# Designing a minibinder against dynactin subunit 5

The target was metazoan dynactin subunit 5.

Target sequence: MRAVVFSLQVPPLDRTDDSADQSTIVMNDCIIRGDLANVRVGRHCVVKSRSVIRPPFKKFSKGVAFFPLHIGDHVFIEEDCVVNAAQIGSYVHVGKNCVIGRRCVLKDCCKILDNTVLPPETVVPPFTVFSGCPGLFSGELPECTQELMIDVTKSYYQKFLPLTQV

Starting binder sequence: GRRRRDEDEELKKLLKKARKYFEEYYRRRRKSGGSGDSKRRIKIIEDWFEDILRILKEIQEFNERRRR

The predicted pose of the binder on its target:
Amino acid sequence: MRAVVFSLQVPPLDRTDDSADQSTIVMNDCIIRGDLANVRVGRHCVVKSRSVIRPPFKKFSKGVAFFPLHIGDHVFIEEDCVVNAAQIGSYVHVGKNCVIGRRCVLKDCCKILDNTVLPPETVVPPFTVFSGCPGLFSGELPECTQELMIDVTKSYYQKFLPLTQV
Amino acid sequence: GRRRRDEDEELKKLLKKARKYFEEYYRRRRKSGGSGDSKRRIKIIEDWFEDILRILKEIQEFNERRRR
């Protein structure tokens, strides 16, 4: 079994057209299990140290199947998270020490507070905040969320490029 | 150098933008009356803006280390 980890060394650049900036920062000791099922991560995402991104599974009477995991653009995932989501949209901020349960769906512009455990198959609507164990609706985000997440993730990427070349 | 100063100025603008958005949000909520639920929701938004500011400060600290 193999893990696929995007190193901090070389974010890919698309050389074919204007969809080219596929750069995502993956910090130390992250585990991305693209060997279990497809893992797609968009542009300008940040995955901080020791976080695990693992495709979700579902247990059937006849065995176990793994499902693809998709992460959109401008997603910021803090340290020590375990992400077993089916889908994370764009402009999403996941706090430290979170567990995103199997086949969860995080819509655009949502926030998961630190130390949250989302049960399997939780759907987080756009512009909402979930927190706690179990993770439940805690509040709403303002309209400016998308703009701020774009600004933050782009600024983060631009400043960290020299450090990712190990 | 000159590039460091430009980066610091861009970061300061972003910090000011984030604070301005928070202040506008807070002002609107005060106008609609202060229920108990409103206090809890305002706190969540404050915490989210603090997280944004923390991330921006991480970038600022990184830039200062590069100067050394």
């Amino acid at each position: 079994m193999r893990a696929v980890v995007f190193s901090l060394q070389v974010p890919p650049l698309d050389r074919t057209d204007d969809s080219a900036d596929q750069s995502t920062i993956v910090m130390n000791d992250c585990i991305i299990r693209g060997d279990l099922a497809n893992v797609r991560v968009g542009r300008h995402c940040v995955v901080k140290s020791r976080s695990v991104i693992r495709p979700p599974f579902k247990k059937f009477s006849k065995g176990v199947a793994f499902f693809p995991l998709h992460i959109g653009d401008h997603v910021f995932i803090e340290e020590d998270c375990v992400v077993n989501a089916a889908q994370i949209g764009s402009y999403v901020h996941v706090g430290k020490n979170c567990v995103i349960g199997r086949r969860c769906v995080l819509k655009d512009c949502c926030k998961i507070l630190d130390n949250t455990v989302l049960p399997p198959e939780t759907v987080v609507p756009p512009f909402t905040v979930f927190s706690g164990c179990p993770g439940l609706f805690s509040g709403e985000l303002p309209e400016c969320t998308q703009e701020l997440m774009i600004d933050v993730t782009k600024s983060y990427y631009q400043k960290f490029l020299p450090l990712t070349q190990v | 150098g000159r590039r460091r100063r430009d980066e610091d100025e861009e970061l300061k603008k972003l910090l000011k933008k984030a604070r301005k958005y928070f202040e506008e949000y807070y002002r609107r909520r005060r106008k609609s009356g202060g229920s108990g639920d409103s206090k809890r929701r305002i706190k969540i938004i404050e915490d989210w803006f603090e997280d944004i500011l923390r991330i921006l400060k991480e970038i600022q600290e990184f830039n200062e280390r590069r100067r050394r």

All structures here were computed rather than measured, and every statement about binding is a prediction drawn from a modelled interface.

## Round 1: E58L+R66L

Versus the starting design, the E58L+R66L variant was probably a far weaker binder. On the binder's second helix, E58 had formed a salt bridge with target K48 and a hydrogen bond to target Y156, while R66 only grazed target K159 and P162. Leucine could replace neither of E58's bonds, but with no reliable placement for the variant, the cause stayed uncertain.

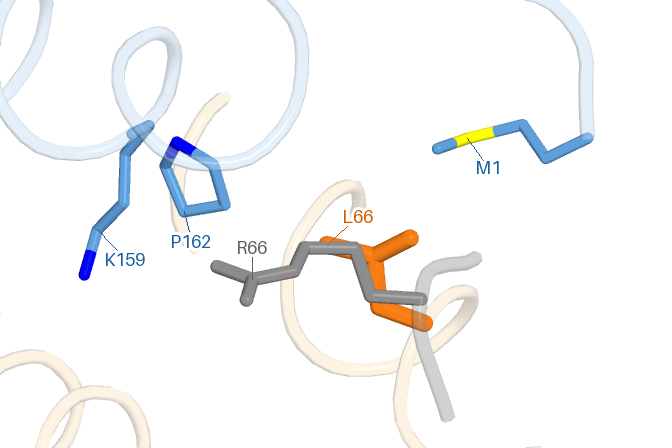
R66L near target K159 and P162, with the old side chain gray, the new one orange and target residues blue. Throughout, dashed lines are the polar contacts of just the one model drawn; the description keeps to bonds found in a majority of the models.

## Round 2: I45F

Incorporating I45F was predicted to reduce affinity sharply. Binder I45 had rested against target loop residues L141 and P142, and the variant could not be docked convincingly. The larger, rigid ring may have lacked room there.

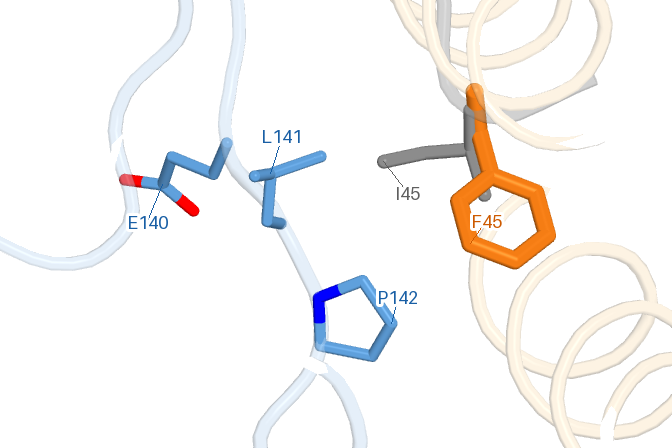
I45F beside target E140, L141 and P142.

## Round 3: E7D+Y21H+F62M

Given E7D+Y21H+F62M, the variant was expected to surpass the starting design, and it became the current lead. On the binder's first helix, D7 added a salt bridge to target K159, and H21 retained the tyrosine's hydrogen bond to target E147 and its packing against C144 and L148. Flexible M62 traded the phenylalanine's contact with target K159 for Y156 and F160, keeping L163. Binder R28 also paired with target E143. Any of these could have contributed.

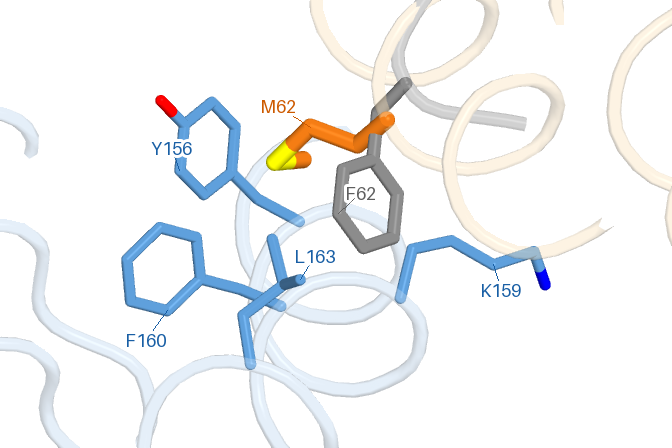
F62M among target Y156, K159, F160 and L163.

## Round 4: R66L

Versus the current lead, the R66L variant was probably the stronger binder, and it was carried forward. Binder R66 had by now settled against target P162 and L163; leucine kept both contacts and added K159. A nonpolar side chain plausibly suited this patch better than a positive charge near a lysine. In hindsight, E58L was the likelier problem in round 1.

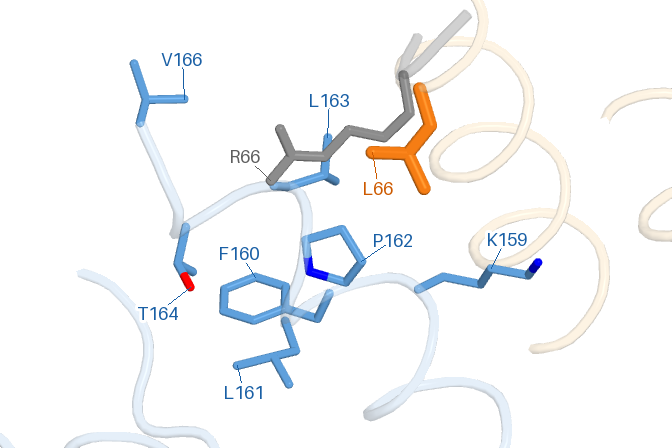
R66L against the target stretch from K159 to T164.

## Round 5: A18T+I55V

Incorporating A18T+I55V was predicted to leave affinity about the same, so the lead stood. Binder position 18 only brushed target L148 as either residue. Valine at 55 reached the same target residues as isoleucine, F76, V152 and Y156, suggesting that either branched hydrophobic side chain could serve.

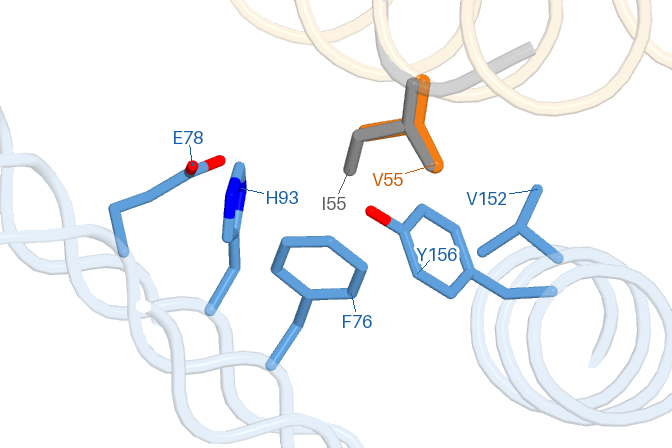
I55V facing target F76, V152 and Y156.

## Round 6: H21L+W48F

Given H21L+W48F, the variant was expected to fall far short of the current lead. Binder H21 had hydrogen-bonded to target E147, which leucine cannot do, and binder W48 had lain against target K111, L141, P142, T145 and L148. No dependable complex emerged, and the two changes' effects could not be separated.

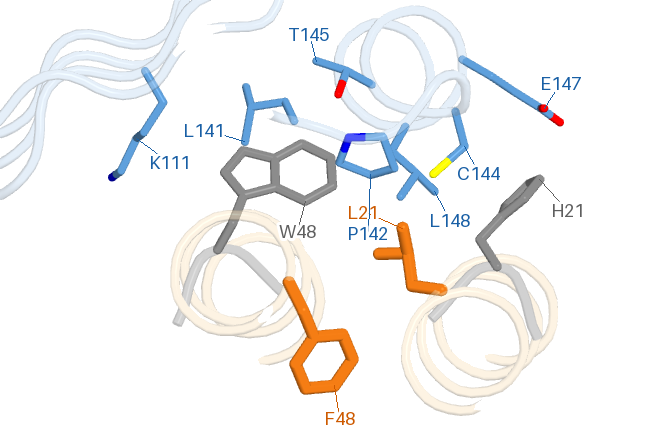
H21L+W48F laid onto the earlier design's pose, near target L141, P142, E147 and L148.

## Round 7: R54K

Versus the current lead, the R54K variant was probably an equally good binder, and it was not adopted. Binder R54 had bridged to target E78 while sitting close to the like charge of target K48. Lysine made no persistent contact, so the bridge seemed dispensable, perhaps because the attraction and repulsion had roughly cancelled.

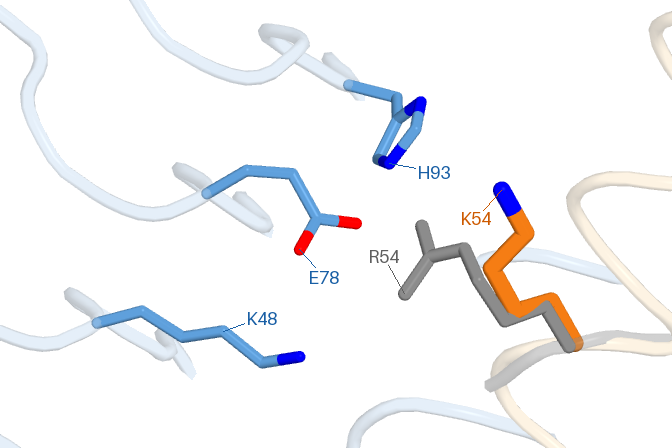
R54K near target K48, E78 and H93.

## Round 8: I45E+F49L+L66I

Incorporating I45E+F49L+L66I was predicted to reduce affinity greatly. Binder E45 lost the packing against target L141 and P142 and merely skimmed E140, another acid. Binder L49 gave up the phenylalanine's hold on target P142, C144 and L148, whereas I66 kept all of leucine's partners. The lost hydrophobic contacts at 45 and 49 were the likelier explanation, though neither change was tested alone.

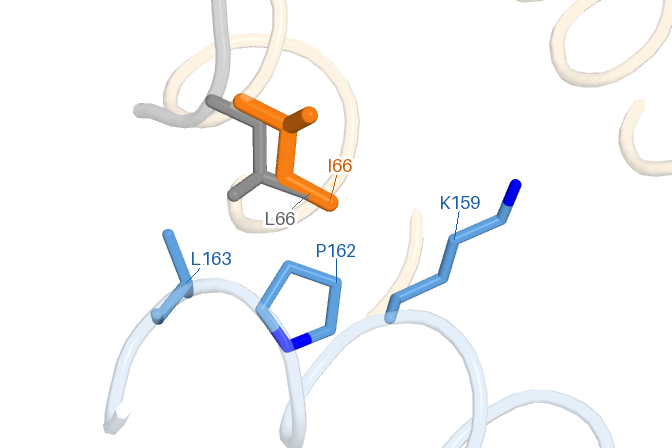
L66I beside target K159, P162 and L163.

## Round 9: K17L+R54K+L66Q

Given K17L+R54K+L66Q, the variant was expected to bind far more weakly than the current lead. Binder K17 had formed salt bridges with target E147 and D151, both impossible for leucine, and glutamine put a polar group where L66 had met target P162 and L163. The model found no trustworthy arrangement. Since R54K alone had been neutral, suspicion fell on the other two changes.

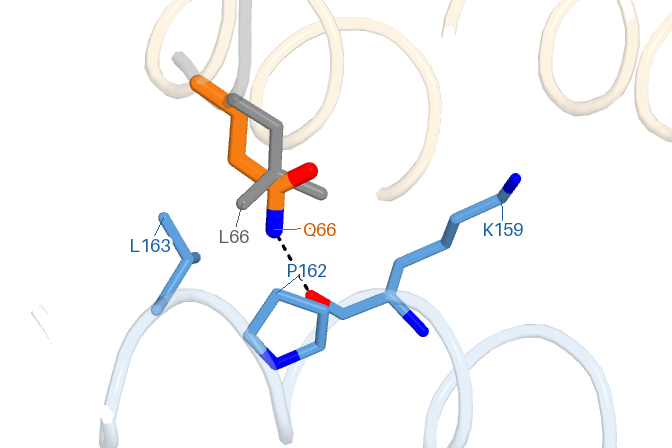
L66Q near target K159, P162 and L163.

## Round 10: E9A+R29Y+W48F

Versus the current lead, the E9A+R29Y+W48F variant was probably a much weaker binder. Neither binder E9 nor R29 had touched the target consistently, while W48 had lain in the patch around target L141 and L148. The variant had no reliable pose, and the contacts could not show whether the smaller ring or an indirect effect of the other changes was responsible.

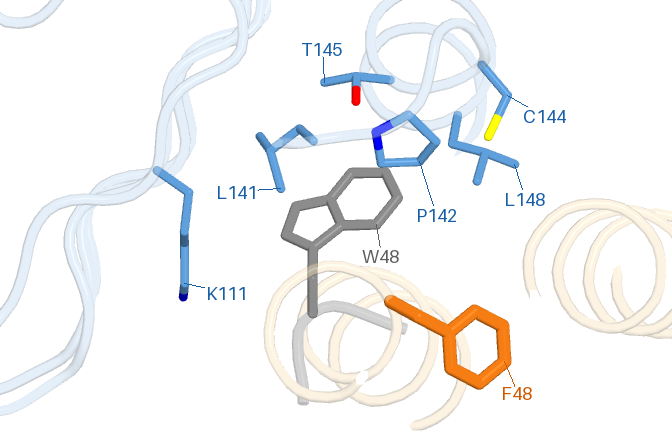
W48F laid onto the earlier design's pose, near target K111, L141, P142, T145 and L148.

## Round 11: M62V+L66W

Incorporating M62V+L66W was predicted to lower affinity substantially. Binder V62 still reached target F160 and L163 but lost Y156 and K159, and W66 also lost K159. Nearby, binder E58 stopped packing against target Y156. Valine may have been too short, tryptophan too bulky, or both.

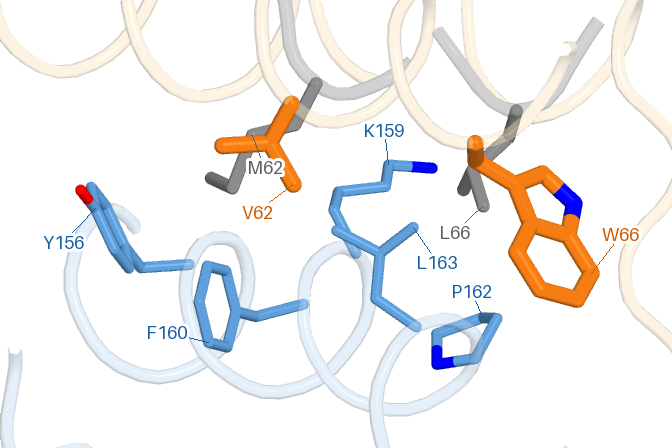
M62V+L66W against target Y156, K159, F160, P162 and L163.

## Round 12: L66A

Given L66A, the variant was expected to fall short of the current lead. Where binder L66 had covered target K159, P162 and L163, alanine scarcely reached L163, and binder N63 lost a hydrogen bond to target K159. Position 66 apparently needed enough nonpolar surface to span the patch.

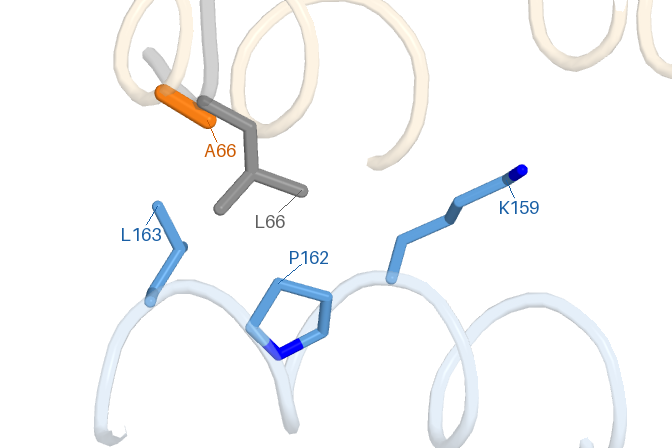
L66A opposite target K159, P162 and L163.

## Round 13: R28H+N63I

Versus the current lead, the R28H+N63I variant was probably the stronger binder, and it took over the lead. Binder H28 abandoned the salt bridge to target E143. Binder I63 lost asparagine's hydrogen bond to target K159 but still packed against it, and binder E10 gained a salt bridge to that lysine. Isoleucine may have cradled the lysine's carbon chain while leaving its charged tip to the acids, although R28H could also have contributed.

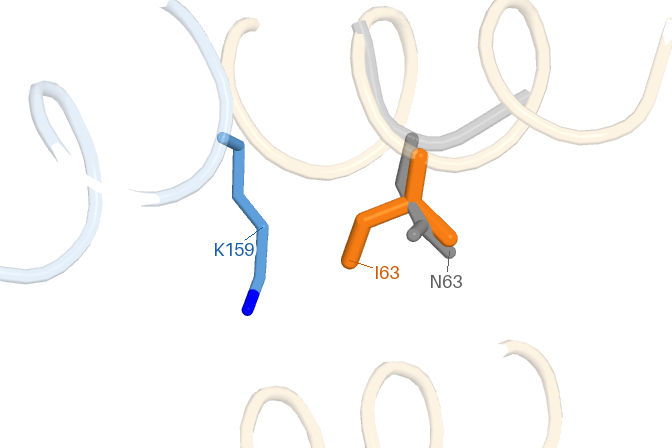
N63I beside target K159.

## Round 14: I63H

Incorporating I63H was predicted to reduce affinity, so isoleucine stayed. Binder H63 restored a hydrogen bond to target K159, but the salt bridge from binder E10 disappeared. As with asparagine, a polar residue here seemed to compete with a more useful charge pair.

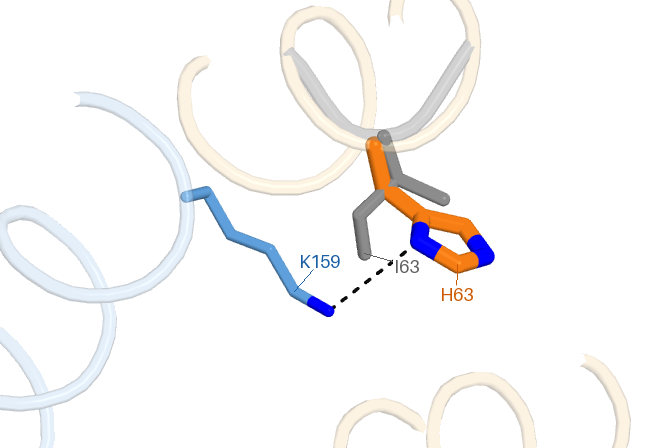
I63H beside target K159.

## Round 15: R54I

Given R54I, the variant was expected to trail the current lead by a wide margin, and it could not be placed with confidence. Losing binder R54's bridge to target E78 was an insufficient explanation, since lysine had lost it harmlessly. More plausibly, this charged edge of the site called for a long, positively charged side chain over a branched hydrophobic one.

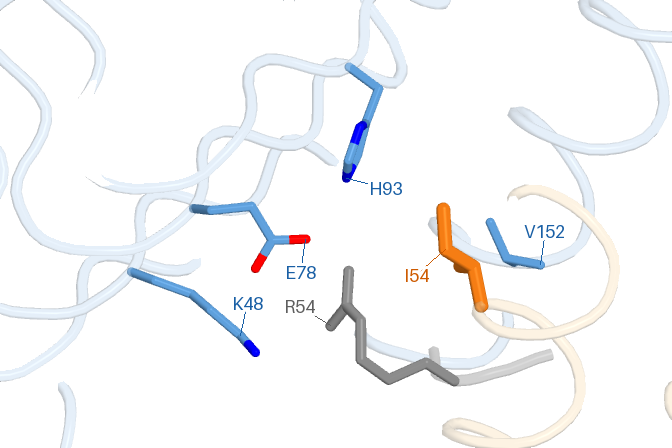
R54I laid onto the earlier design's pose, near target K48, E78 and H93.

## Round 16: W48F

Versus the current lead, the W48F variant was probably the stronger binder, and it was kept. Binder F48 held tryptophan's contacts with target K111, L141, P142 and T145 and added L148, which W48 no longer reached in this lead. Binder I52 gained target L148 and V152, suggesting that the smaller ring let the helix settle more snugly. The setbacks in rounds 6 and 10 therefore probably reflected the accompanying changes or the earlier background.

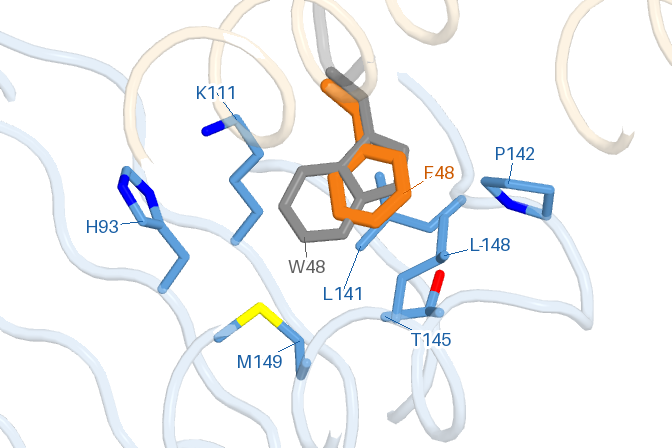
W48F among target K111, L141, P142, T145 and L148.

## Round 17: Y25E+I45V

Incorporating Y25E+I45V was predicted to boost affinity, and both changes entered the lead. Binder V45 withdrew from target L141 and P142, while E25 packed against P142 where tyrosine had made no lasting contact. Binder R29 gained a hydrogen bond to the backbone of target E140. The first helix appeared to take over part of the hold on this loop, but other packing was lost too, and the contacts did not fully explain the gain.

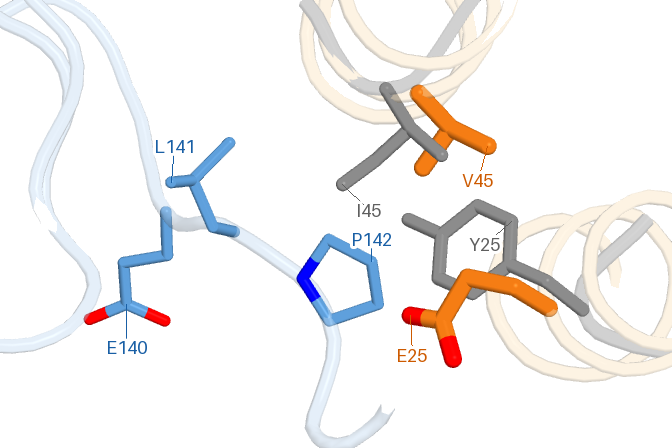
Y25E+I45V around target E140, L141 and P142.

## Round 18: L14S

Given L14S, the variant was expected to fall far short of the current lead. Binder L14 had packed against target D151, whereas serine made no stable contact, and binder D7 and E10 both lost their salt bridges to target K159. Leucine's bulk probably held this end of the first helix in position.

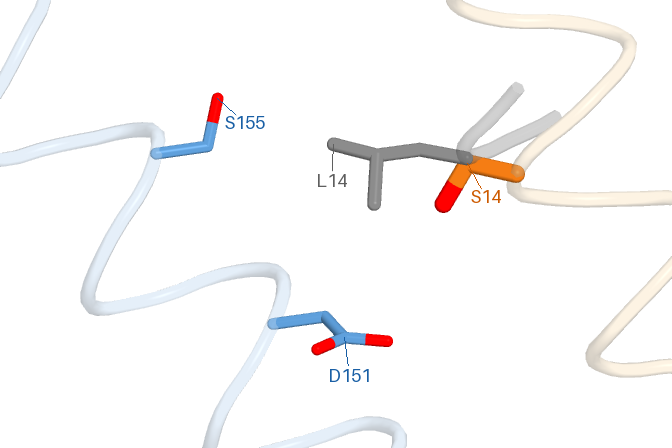
L14S near target D151 and S155.

## The final design

The best design overall came from round 17 and carried E7D+Y21H+Y25E+R28H+I45V+W48F+F62M+N63I+R66L. It was predicted to bind far better than the starting design, with a confidently modelled interface.

Final binder sequence: GRRRRDDDEELKKLLKKARKHFEEEYRHRRKSGGSGDSKRRIKIVEDFFEDILRILKEIQEMIERLRR

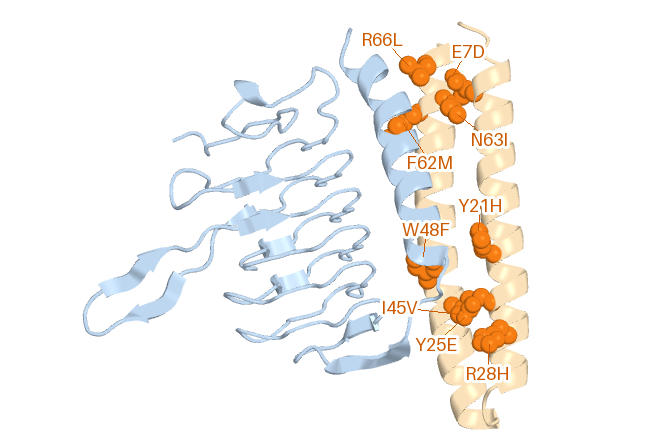
The final complex, with the target pale blue, the binder pale orange and side chains that differ from the start as orange spheres.

## What this target wants from a binder

The predictions favored a hydrophobic stripe along the binder's second helix, with side chains of the right size. Phenylalanine at 48 covered target L141, P142, T145 and L148, with F49 alongside. Binder I52, L56, I59 and isoleucine or valine at 55 lined the surface around target V152 and Y156. Methionine at 62 and leucine at 66 covered the patch running from target Y156 to L163.

They also favored complementary polar groups around that stripe. Binder D7 and E10 paired with target K159, with nonpolar I63 beside it and L14 apparently bracing the first helix. Binder K17 and H21 met the target's acidic E147 and D151, binder D51 paired with target K111, and binder E58 engaged target K48 and Y156. Position 54 accepted arginine or lysine.

Single changes argued against serine at 14, phenylalanine at 45, isoleucine at 54, histidine at 63, and alanine or arginine at 66. With less certainty, because they came only in combinations, the predictions also disfavored leucine at 17, 21, 49 or 58, glutamate at 45, valine at 62, and glutamine or tryptophan at 66.